# Reading a minibinder interface on a galectin-related protein

The starting design was a 63-residue minibinder that laid two helices against galectin-related protein-like isoform X1 from Dunckerocampus dactyliophorus. All structures and binding effects described here were computed, not measured.

Target sequence, possibly a single domain: MKREATRRPKWKISSSEESKVSISSTEQKDQRHLAVPFRGHITGGMRPGRKVIIFAVLDAHPDRFYIALTCGCGMSREPPLDVALEICVRFKERQVLRRACVRGAWGRADSAVPFFPFIKDQPFKMEMQCEHGRFRVFLDGQQLFDFHHRVAPLHLIDTLWIRGSVAITKLA

Starting design: MEEEEEKEKADLKAFKIFLRFFLYHFFRFVKNAKSKKTIFLIIKNMLLNFKAFLKKLKKRRKQ

Folding the sequences together gives this model.
């Protein structure tokens, strides 16, 4: 049995211009050069009412993918010490793990979903809606789970990360 | 008697929640399916979800 703490692989930043990708309240943007692994800035950070929308397509033979919201990009340390929400979709186990990291300490992962809706090769739309006390996460219009805030203040949550067996088509 | 009724109510509630998700995603997937391969993947996913639900229900009743 391996007892090693899970270390995230270093997140490669493919270009300096990725730090300028902002998620606005306007209609969906088609952003060329959205490579995975992806890092983008959320202008003004999260706040109640703010929504991040991810349009993506799963790989033909996916293993897992991650979507995370963090405080800063962690340039001196990777990953950042404060991860407000990390979602890990595991295809072999058919689980949607979600957890937070607070000052470098990872919490327990919740994993239960009523239904595992991810299908290889298929597109999906994920919405991450910030509310006063929680994030609500929707897949293709249906709430998949919620996640009570562990990291505050919300405006410091200003970075979106996407990595793993997934391709990004749009961010909004 | 009351204990068995509470278990039946809990099972029915869990089934209603599962059924809502199942039907929502089934119709969404079918609406967008464009190939026999995609339809097969959808059916497989629906079956896996149903099996997972049955396993959860079985585990709850043994408690």

The helices met over the target's loop from Pro114 to Lys120. On the binder's first helix, Phe21, Phe22, His25 and Phe29 covered the target's Pro114, Phe115, Pro117 and Ile119, while Tyr24 and Arg28 reached its Asp140. On the second, Asn45 and Asn49 hydrogen-bonded to the backbone of target Phe116, with Asn45 also bonding to target Arg94. The binder's Thr38, Leu41, Met46 and Leu48 lay against the target's Gln122, Lys120, Phe115 and Arg94, respectively.

Each step changed the working design, initially this starting sequence.

## Step 1: Positions 29, 45, 48 and 49

The changes were phenylalanine 29 to tyrosine, asparagine 45 to aspartate, leucine 48 to lysine and asparagine 49 to serine. In simulations, this variant bound far less favorably than the working design and was dropped.

No reliable placement emerged. Both amides facing the target's Phe116 backbone had gone, and Lys48 put a positive charge where leucine had met target Arg94. Either could have contributed.

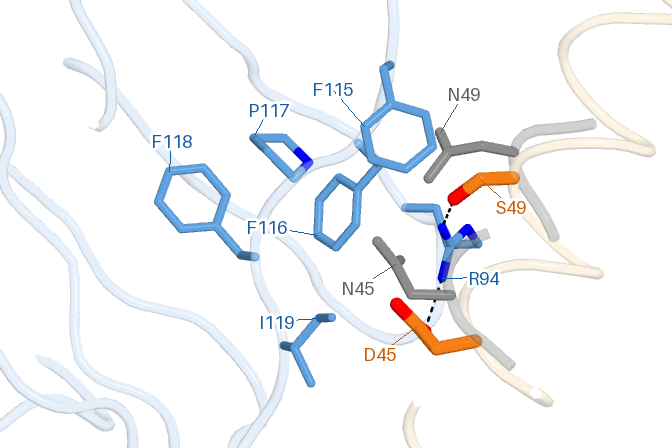
Asparagine 45 to aspartate and asparagine 49 to serine near target Arg94 and Phe116, with old side chains gray, new ones orange and target residues blue. Each close-up shows one of several predicted models, with close polar atoms joined by dashes; the discussion ignores those that don't recur across predictions.

## Step 2: Positions 18, 21, 29 and 49

This step changed phenylalanine 18 to isoleucine, phenylalanine 21 to tyrosine, phenylalanine 29 to leucine and asparagine 49 to serine. The model suggested much weaker binding, so the working design stood.

The binder's position was again uncertain. Ser49 was common to both steps, casting suspicion on it, but the rings facing the target's hydrophobic loop had also been altered.

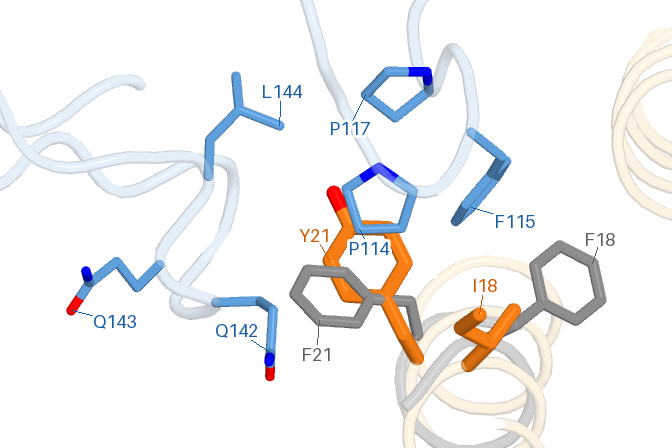
Phenylalanine 21 to tyrosine and phenylalanine 18 to isoleucine near target Pro114, Phe115 and Gln142.

## Step 3: Position 49

With asparagine 49 changed to valine, predicted affinity sank far below that of the working design, and the change was discarded.

This change alone left the complex without a dependable arrangement. Asn49 had nestled against target Phe115 and Phe116 while bonding to the latter's backbone. Valine's side chain cannot hydrogen-bond, so it probably left that backbone without a partner.

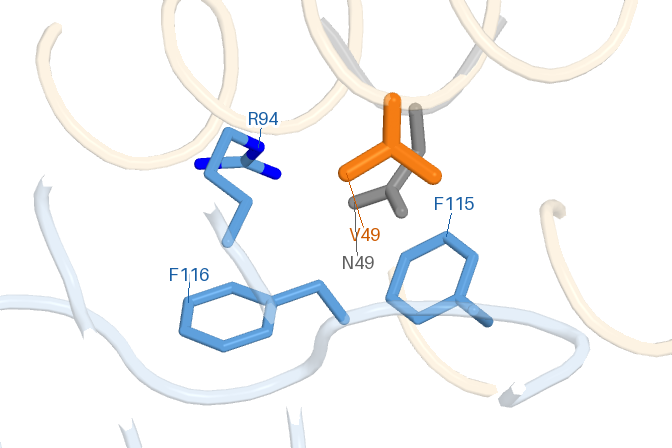
Asparagine 49 to valine, laid onto the earlier design's pose, beside target Arg94, Phe115 and Phe116.

## Step 4: Position 45

Changing asparagine 45 to histidine brought a decline in predicted binding, and it was not kept.

His45 preserved the bond to the target's Phe116 backbone and added contact with Phe115, but lost the bond to Arg94. The binder's Arg28 gained a bond to the backbone of target Pro117. Asparagine's amide, which both donates and accepts hydrogen bonds, seemed better suited to bridging Arg94 and the loop.

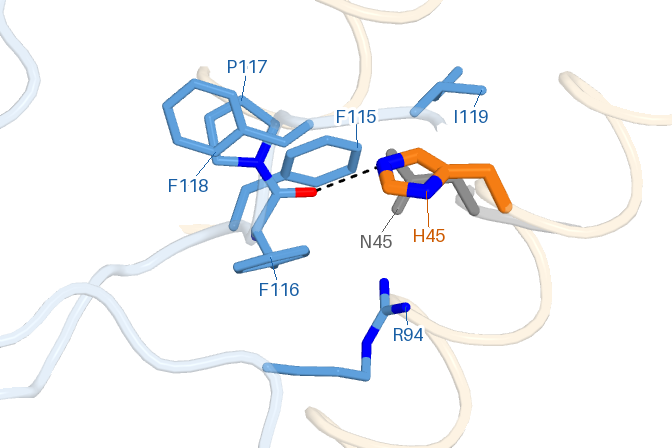
Asparagine 45 to histidine among target Arg94, Phe115, Phe116 and Ile119.

## Step 5: Positions 22, 29, 38 and 41

After changing phenylalanine 22 to isoleucine, phenylalanine 29 to leucine, threonine 38 to serine and leucine 41 to phenylalanine, the complex was expected to form less readily. The working design remained.

Ser38 gained a hydrogen bond to target Gln122, but Leu29 lost target Pro117, and Phe41 lost target Ile119. The binder's Tyr24 also gave up its bond to the target's Asp140 backbone. These losses may have outweighed the gains.

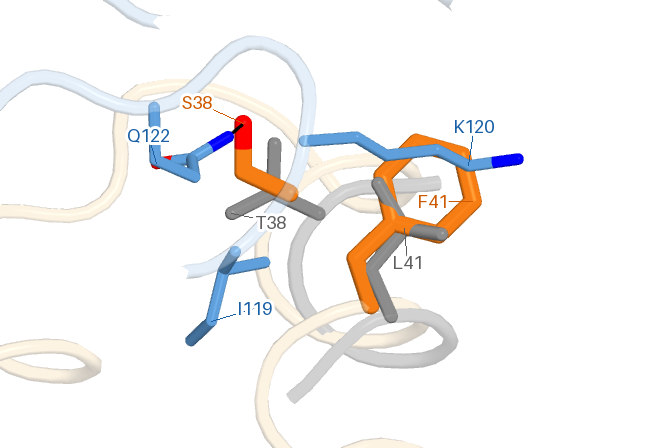
Leucine 41 to phenylalanine and threonine 38 to serine near target Ile119, Lys120 and Gln122.

## Step 6: Position 28

The variant changing arginine 28 to asparagine bound about as favorably as the working design in simulations, and was not adopted.

Arg28 had rested against target Asp140, which the shorter asparagine only grazed, while the binder's Phe21 picked up target Gln143 and Leu144. The positive charge at position 28 appeared dispensable, despite its acidic neighbor.

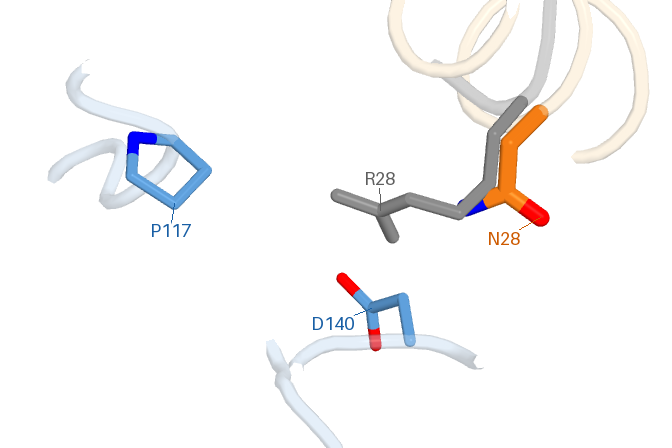
Arginine 28 to asparagine near target Pro117 and Asp140.

## Step 7: Position 21

According to the model, changing phenylalanine 21 to leucine likely enhanced binding. This variant became the working design.

Leu21 touched the same target residues as the ring had: Pro114, Phe115 and Gln142. The contacts therefore did not explain the gain, though leucine's shape may have fitted this spot more comfortably.

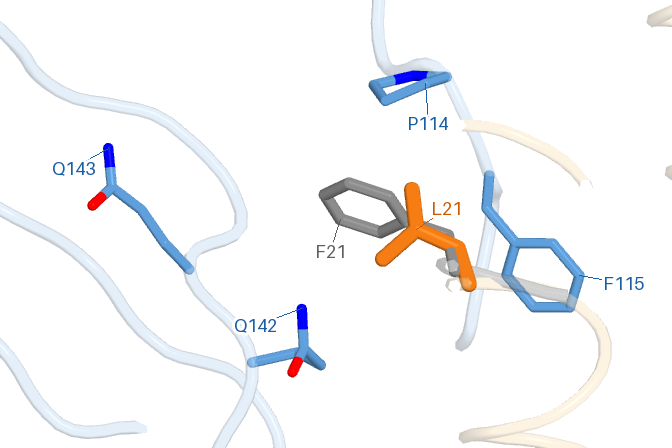
Phenylalanine 21 to leucine against target Pro114, Phe115 and Gln142.

## Step 8: Positions 21, 28, 29 and 45

Next came leucine 21 to methionine, arginine 28 to leucine, phenylalanine 29 to leucine and asparagine 45 to glutamate. Computed affinity fell far below that of the working design, which was retained.

Glu45 formed a salt bridge with target Arg94 but lost the Phe116 backbone bond, as a carboxylate normally has no hydrogen to donate. Met21 lost target Gln142, Leu28 made no bond to target Asp140, and both Leu29 and His25 left target Pro117. The new charge pair apparently could not compensate.

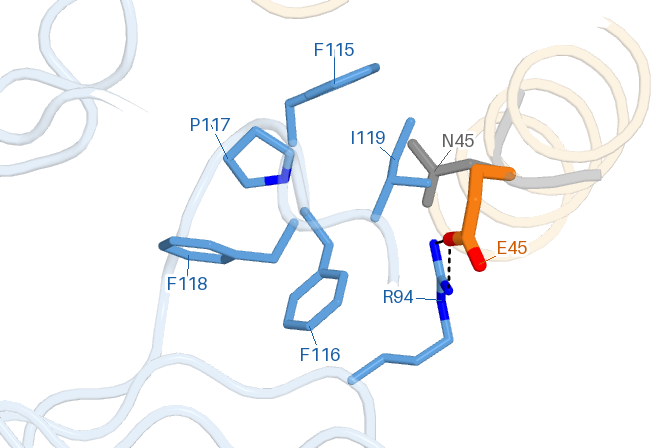
Asparagine 45 to glutamate near target Arg94, Phe116 and Ile119.

## Step 9: Positions 14, 25, 31 and 32

Changing alanine 14 to leucine, histidine 25 to phenylalanine, lysine 31 to arginine and asparagine 32 to lysine improved predicted binding. All four were carried into the working design.

Phe25 kept histidine's contacts with target Phe115 and Pro117 and added Gln142, while the other changed residues made no lasting contact. A bond from the binder's Lys56 to the backbone of target Val113 disappeared. A less polar ring on this hydrophobic patch was a plausible explanation, but it was never tested alone.

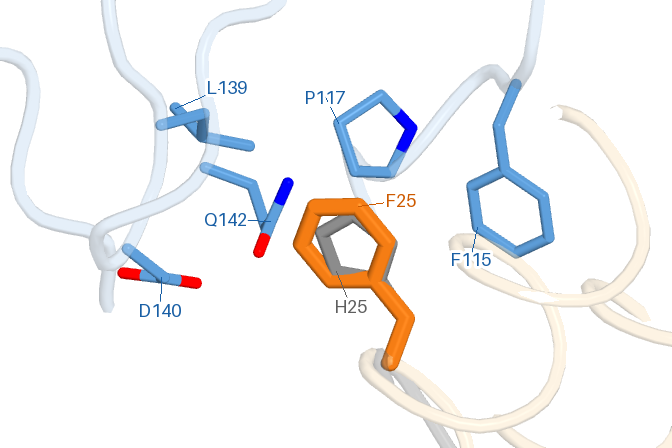
Histidine 25 to phenylalanine near target Phe115, Pro117 and Gln142.

## Step 10: Positions 28, 29, 32 and 45

With arginine 28 changed to proline, phenylalanine 29 to tyrosine, lysine 32 to tyrosine and asparagine 45 to histidine, the complex was predicted to form far less readily. None was kept.

The model could not place the binder with confidence. His45 had already been unfavorable alone, and proline, lacking a backbone amide hydrogen, may have distorted the first helix.

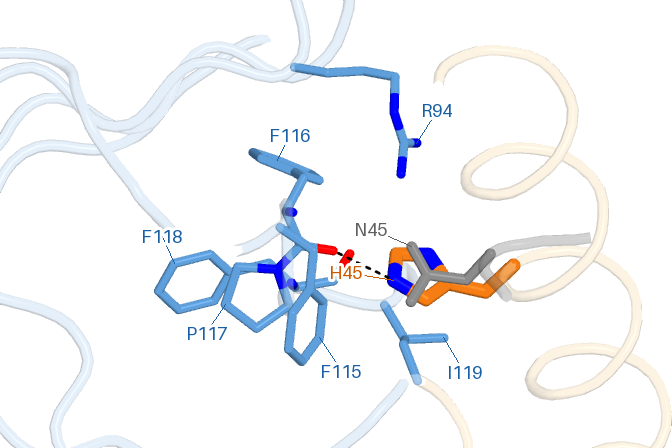
Asparagine 45 to histidine near target Arg94 and the loop from Phe115 to Ile119.

## Step 11: Positions 21, 25, 45 and 48

This variant changed leucine 21 to valine, phenylalanine 25 to asparagine, asparagine 45 to serine and leucine 48 to glutamine. Its simulated binding was far less favorable, and it was set aside.

The smaller Val21 and Asn25 retained only target Phe115, and Ser45 lost its predecessor's hydrogen bonds. Gln48 bonded to target Arg94, and the binder's Arg28 and Lys32 formed salt bridges with target Asp140. These outlying gains seemed a poor trade for the central contacts.

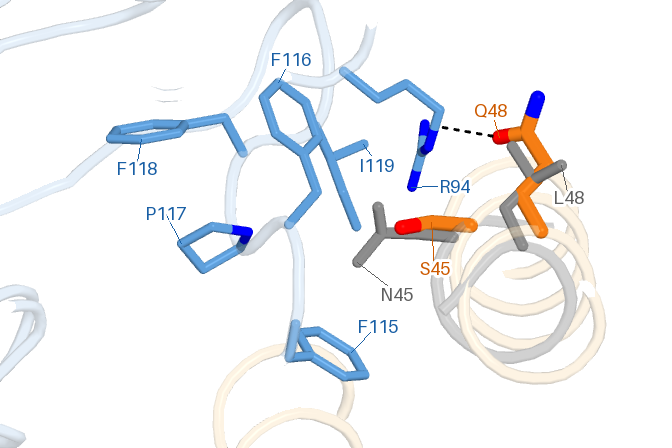
Asparagine 45 to serine and leucine 48 to glutamine near target Arg94, Phe116 and Ile119.

## Step 12: Positions 21, 24, 48 and 49

The model indicated that changing leucine 21 to tryptophan, tyrosine 24 to serine, leucine 48 to glutamine and asparagine 49 to aspartate greatly diminished binding. The working design stood.

No trustworthy arrangement was found. Tryptophan may have crowded target Pro114 and Phe115, serine lacked tyrosine's reach toward target Asp140, and aspartate lacked Asn49's hydrogen-bond donor.

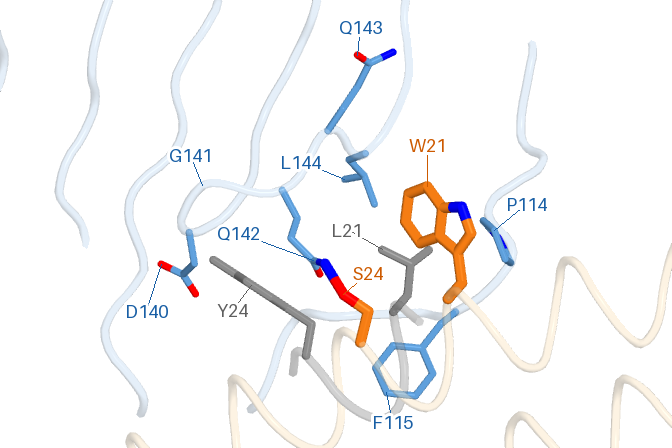
Leucine 21 to tryptophan and tyrosine 24 to serine near target Pro114, Phe115, Asp140 and Gln142.

## Step 13: Positions 22, 24, 42 and 49

Here the changes were phenylalanine 22 to isoleucine, tyrosine 24 to glutamine, isoleucine 42 to alanine and asparagine 49 to lysine. Predicted affinity dropped steeply, and the variant was discarded.

Its placement was unresolved, as with every earlier replacement of Asn49. Lysine can donate hydrogen bonds, but its length and charge may have suited the site poorly. The other changes could also have contributed.

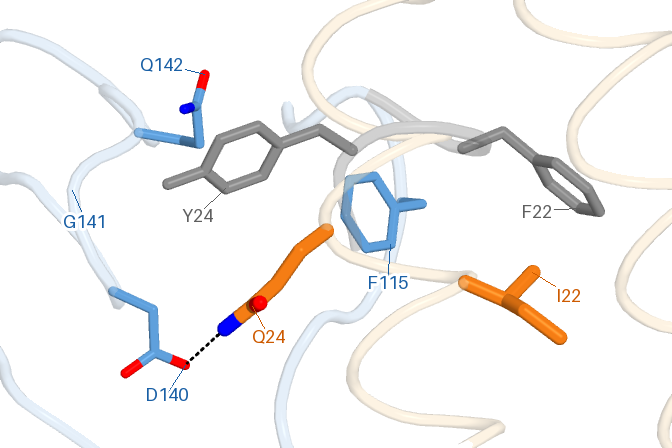
Tyrosine 24 to glutamine and phenylalanine 22 to isoleucine near target Phe115, Asp140 and Gln142.

## Step 14: Positions 20, 24, 25 and 38

Changing arginine 20, tyrosine 24 and phenylalanine 25 each to leucine, along with threonine 38 to alanine, produced a large decline in computed binding. None was carried forward.

Leu24 lost both the target's Asp140 backbone bond and its Gln142 contact, and Leu25 no longer reached target Pro117. A new salt bridge joined the binder's Lys37 to target Asp121. Hydrophobicity alone seemed no substitute for the rings' reach and tyrosine's hydroxyl.

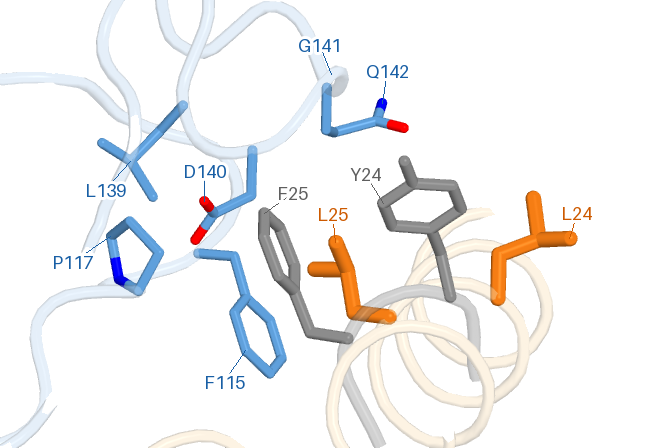
Phenylalanine 25 to leucine and tyrosine 24 to leucine near target Phe115, Pro117, Asp140 and Gln142.

## Step 15: Position 41

When leucine 41 was changed to phenylalanine, the complex was expected to form less readily, so leucine stayed.

Both side chains lay against target Lys120, leaving the decline unexplained by contacts. The bulkier ring found no new partner.

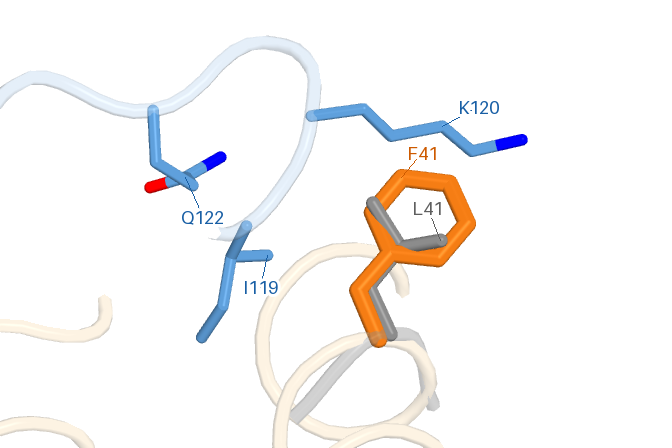
Leucine 41 to phenylalanine near target Ile119, Lys120 and Gln122.

## Step 16: Positions 18, 21, 29 and 48

This variant changed phenylalanine 18 to proline, leucine 21 to isoleucine, phenylalanine 29 to tryptophan and leucine 48 to isoleucine. It bound far less favorably in simulations and was dropped.

Pro18 lost target Phe115 and may have bent the helix. Ile21 lost target Gln142, and Trp29, despite its size, lost target Pro117. Ile48 still met target Arg94.

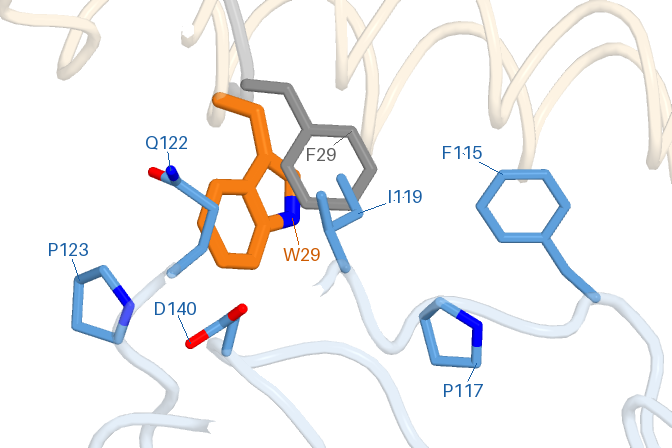
Phenylalanine 29 to tryptophan near target Phe115, Pro117 and Ile119.

## Step 17: Position 49

By the model's account, changing asparagine 49 to phenylalanine sharply diminished binding, and the working design was retained.

The binder again had no convincing placement. Although the target's Phe115 and Phe116 made the site look hospitable to a ring, the result suggested that it needed a compact partner for the backbone.

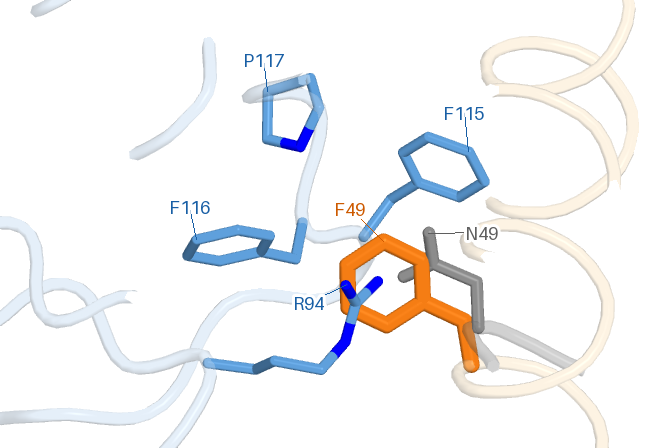
Asparagine 49 to phenylalanine, laid onto the earlier design's pose, beside target Arg94, Phe115 and Phe116.

## What the target wants

The best design came from step 9 and carried Leu14, Leu21, Phe25, Arg31 and Lys32. It was predicted to bind far better than the starting design, with a confidently modelled interface.

Final design: MEEEEEKEKADLKLFKIFLRLFLYFFFRFVRKAKSKKTIFLIIKNMLLNFKAFLKKLKKRRKQ

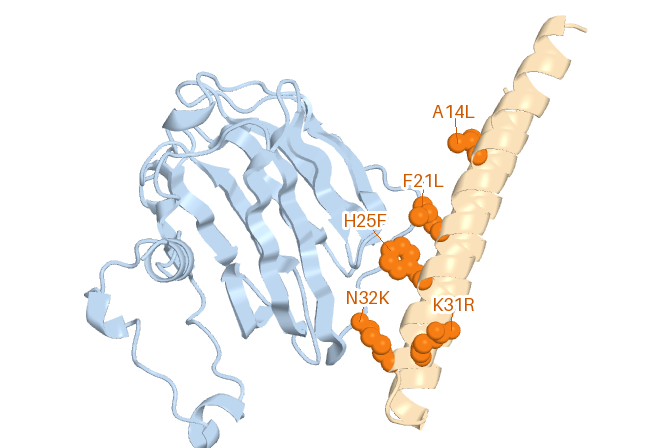
The final complex, with the target pale blue, the binder pale orange and side chains that differ from the start as orange spheres.

The predictions favored asparagine at binder positions 45 and 49, both bonding to the target's Phe116 backbone, with Asn45 also engaging target Arg94. Every variant replacing either fared worse, and position 49 was especially unforgiving.

Around these, they favored hydrophobic cover for the target's Pro114, Phe115, Pro117 and Ile119, supplied by Leu21, Met46 and phenylalanines at 18, 22, 25 and 29. At the edges, Tyr24 bonded to the target's Asp140 backbone, Leu41 met its Lys120 and Leu48 met its Arg94. Among these positions, only the preferences for leucine over phenylalanine at 21 and 41 were isolated by single changes.

The predictions argued against extra bulk at 41 and, less directly, against prolines in the first helix or trading backbone bonds and cover of target Pro117 for salt bridges.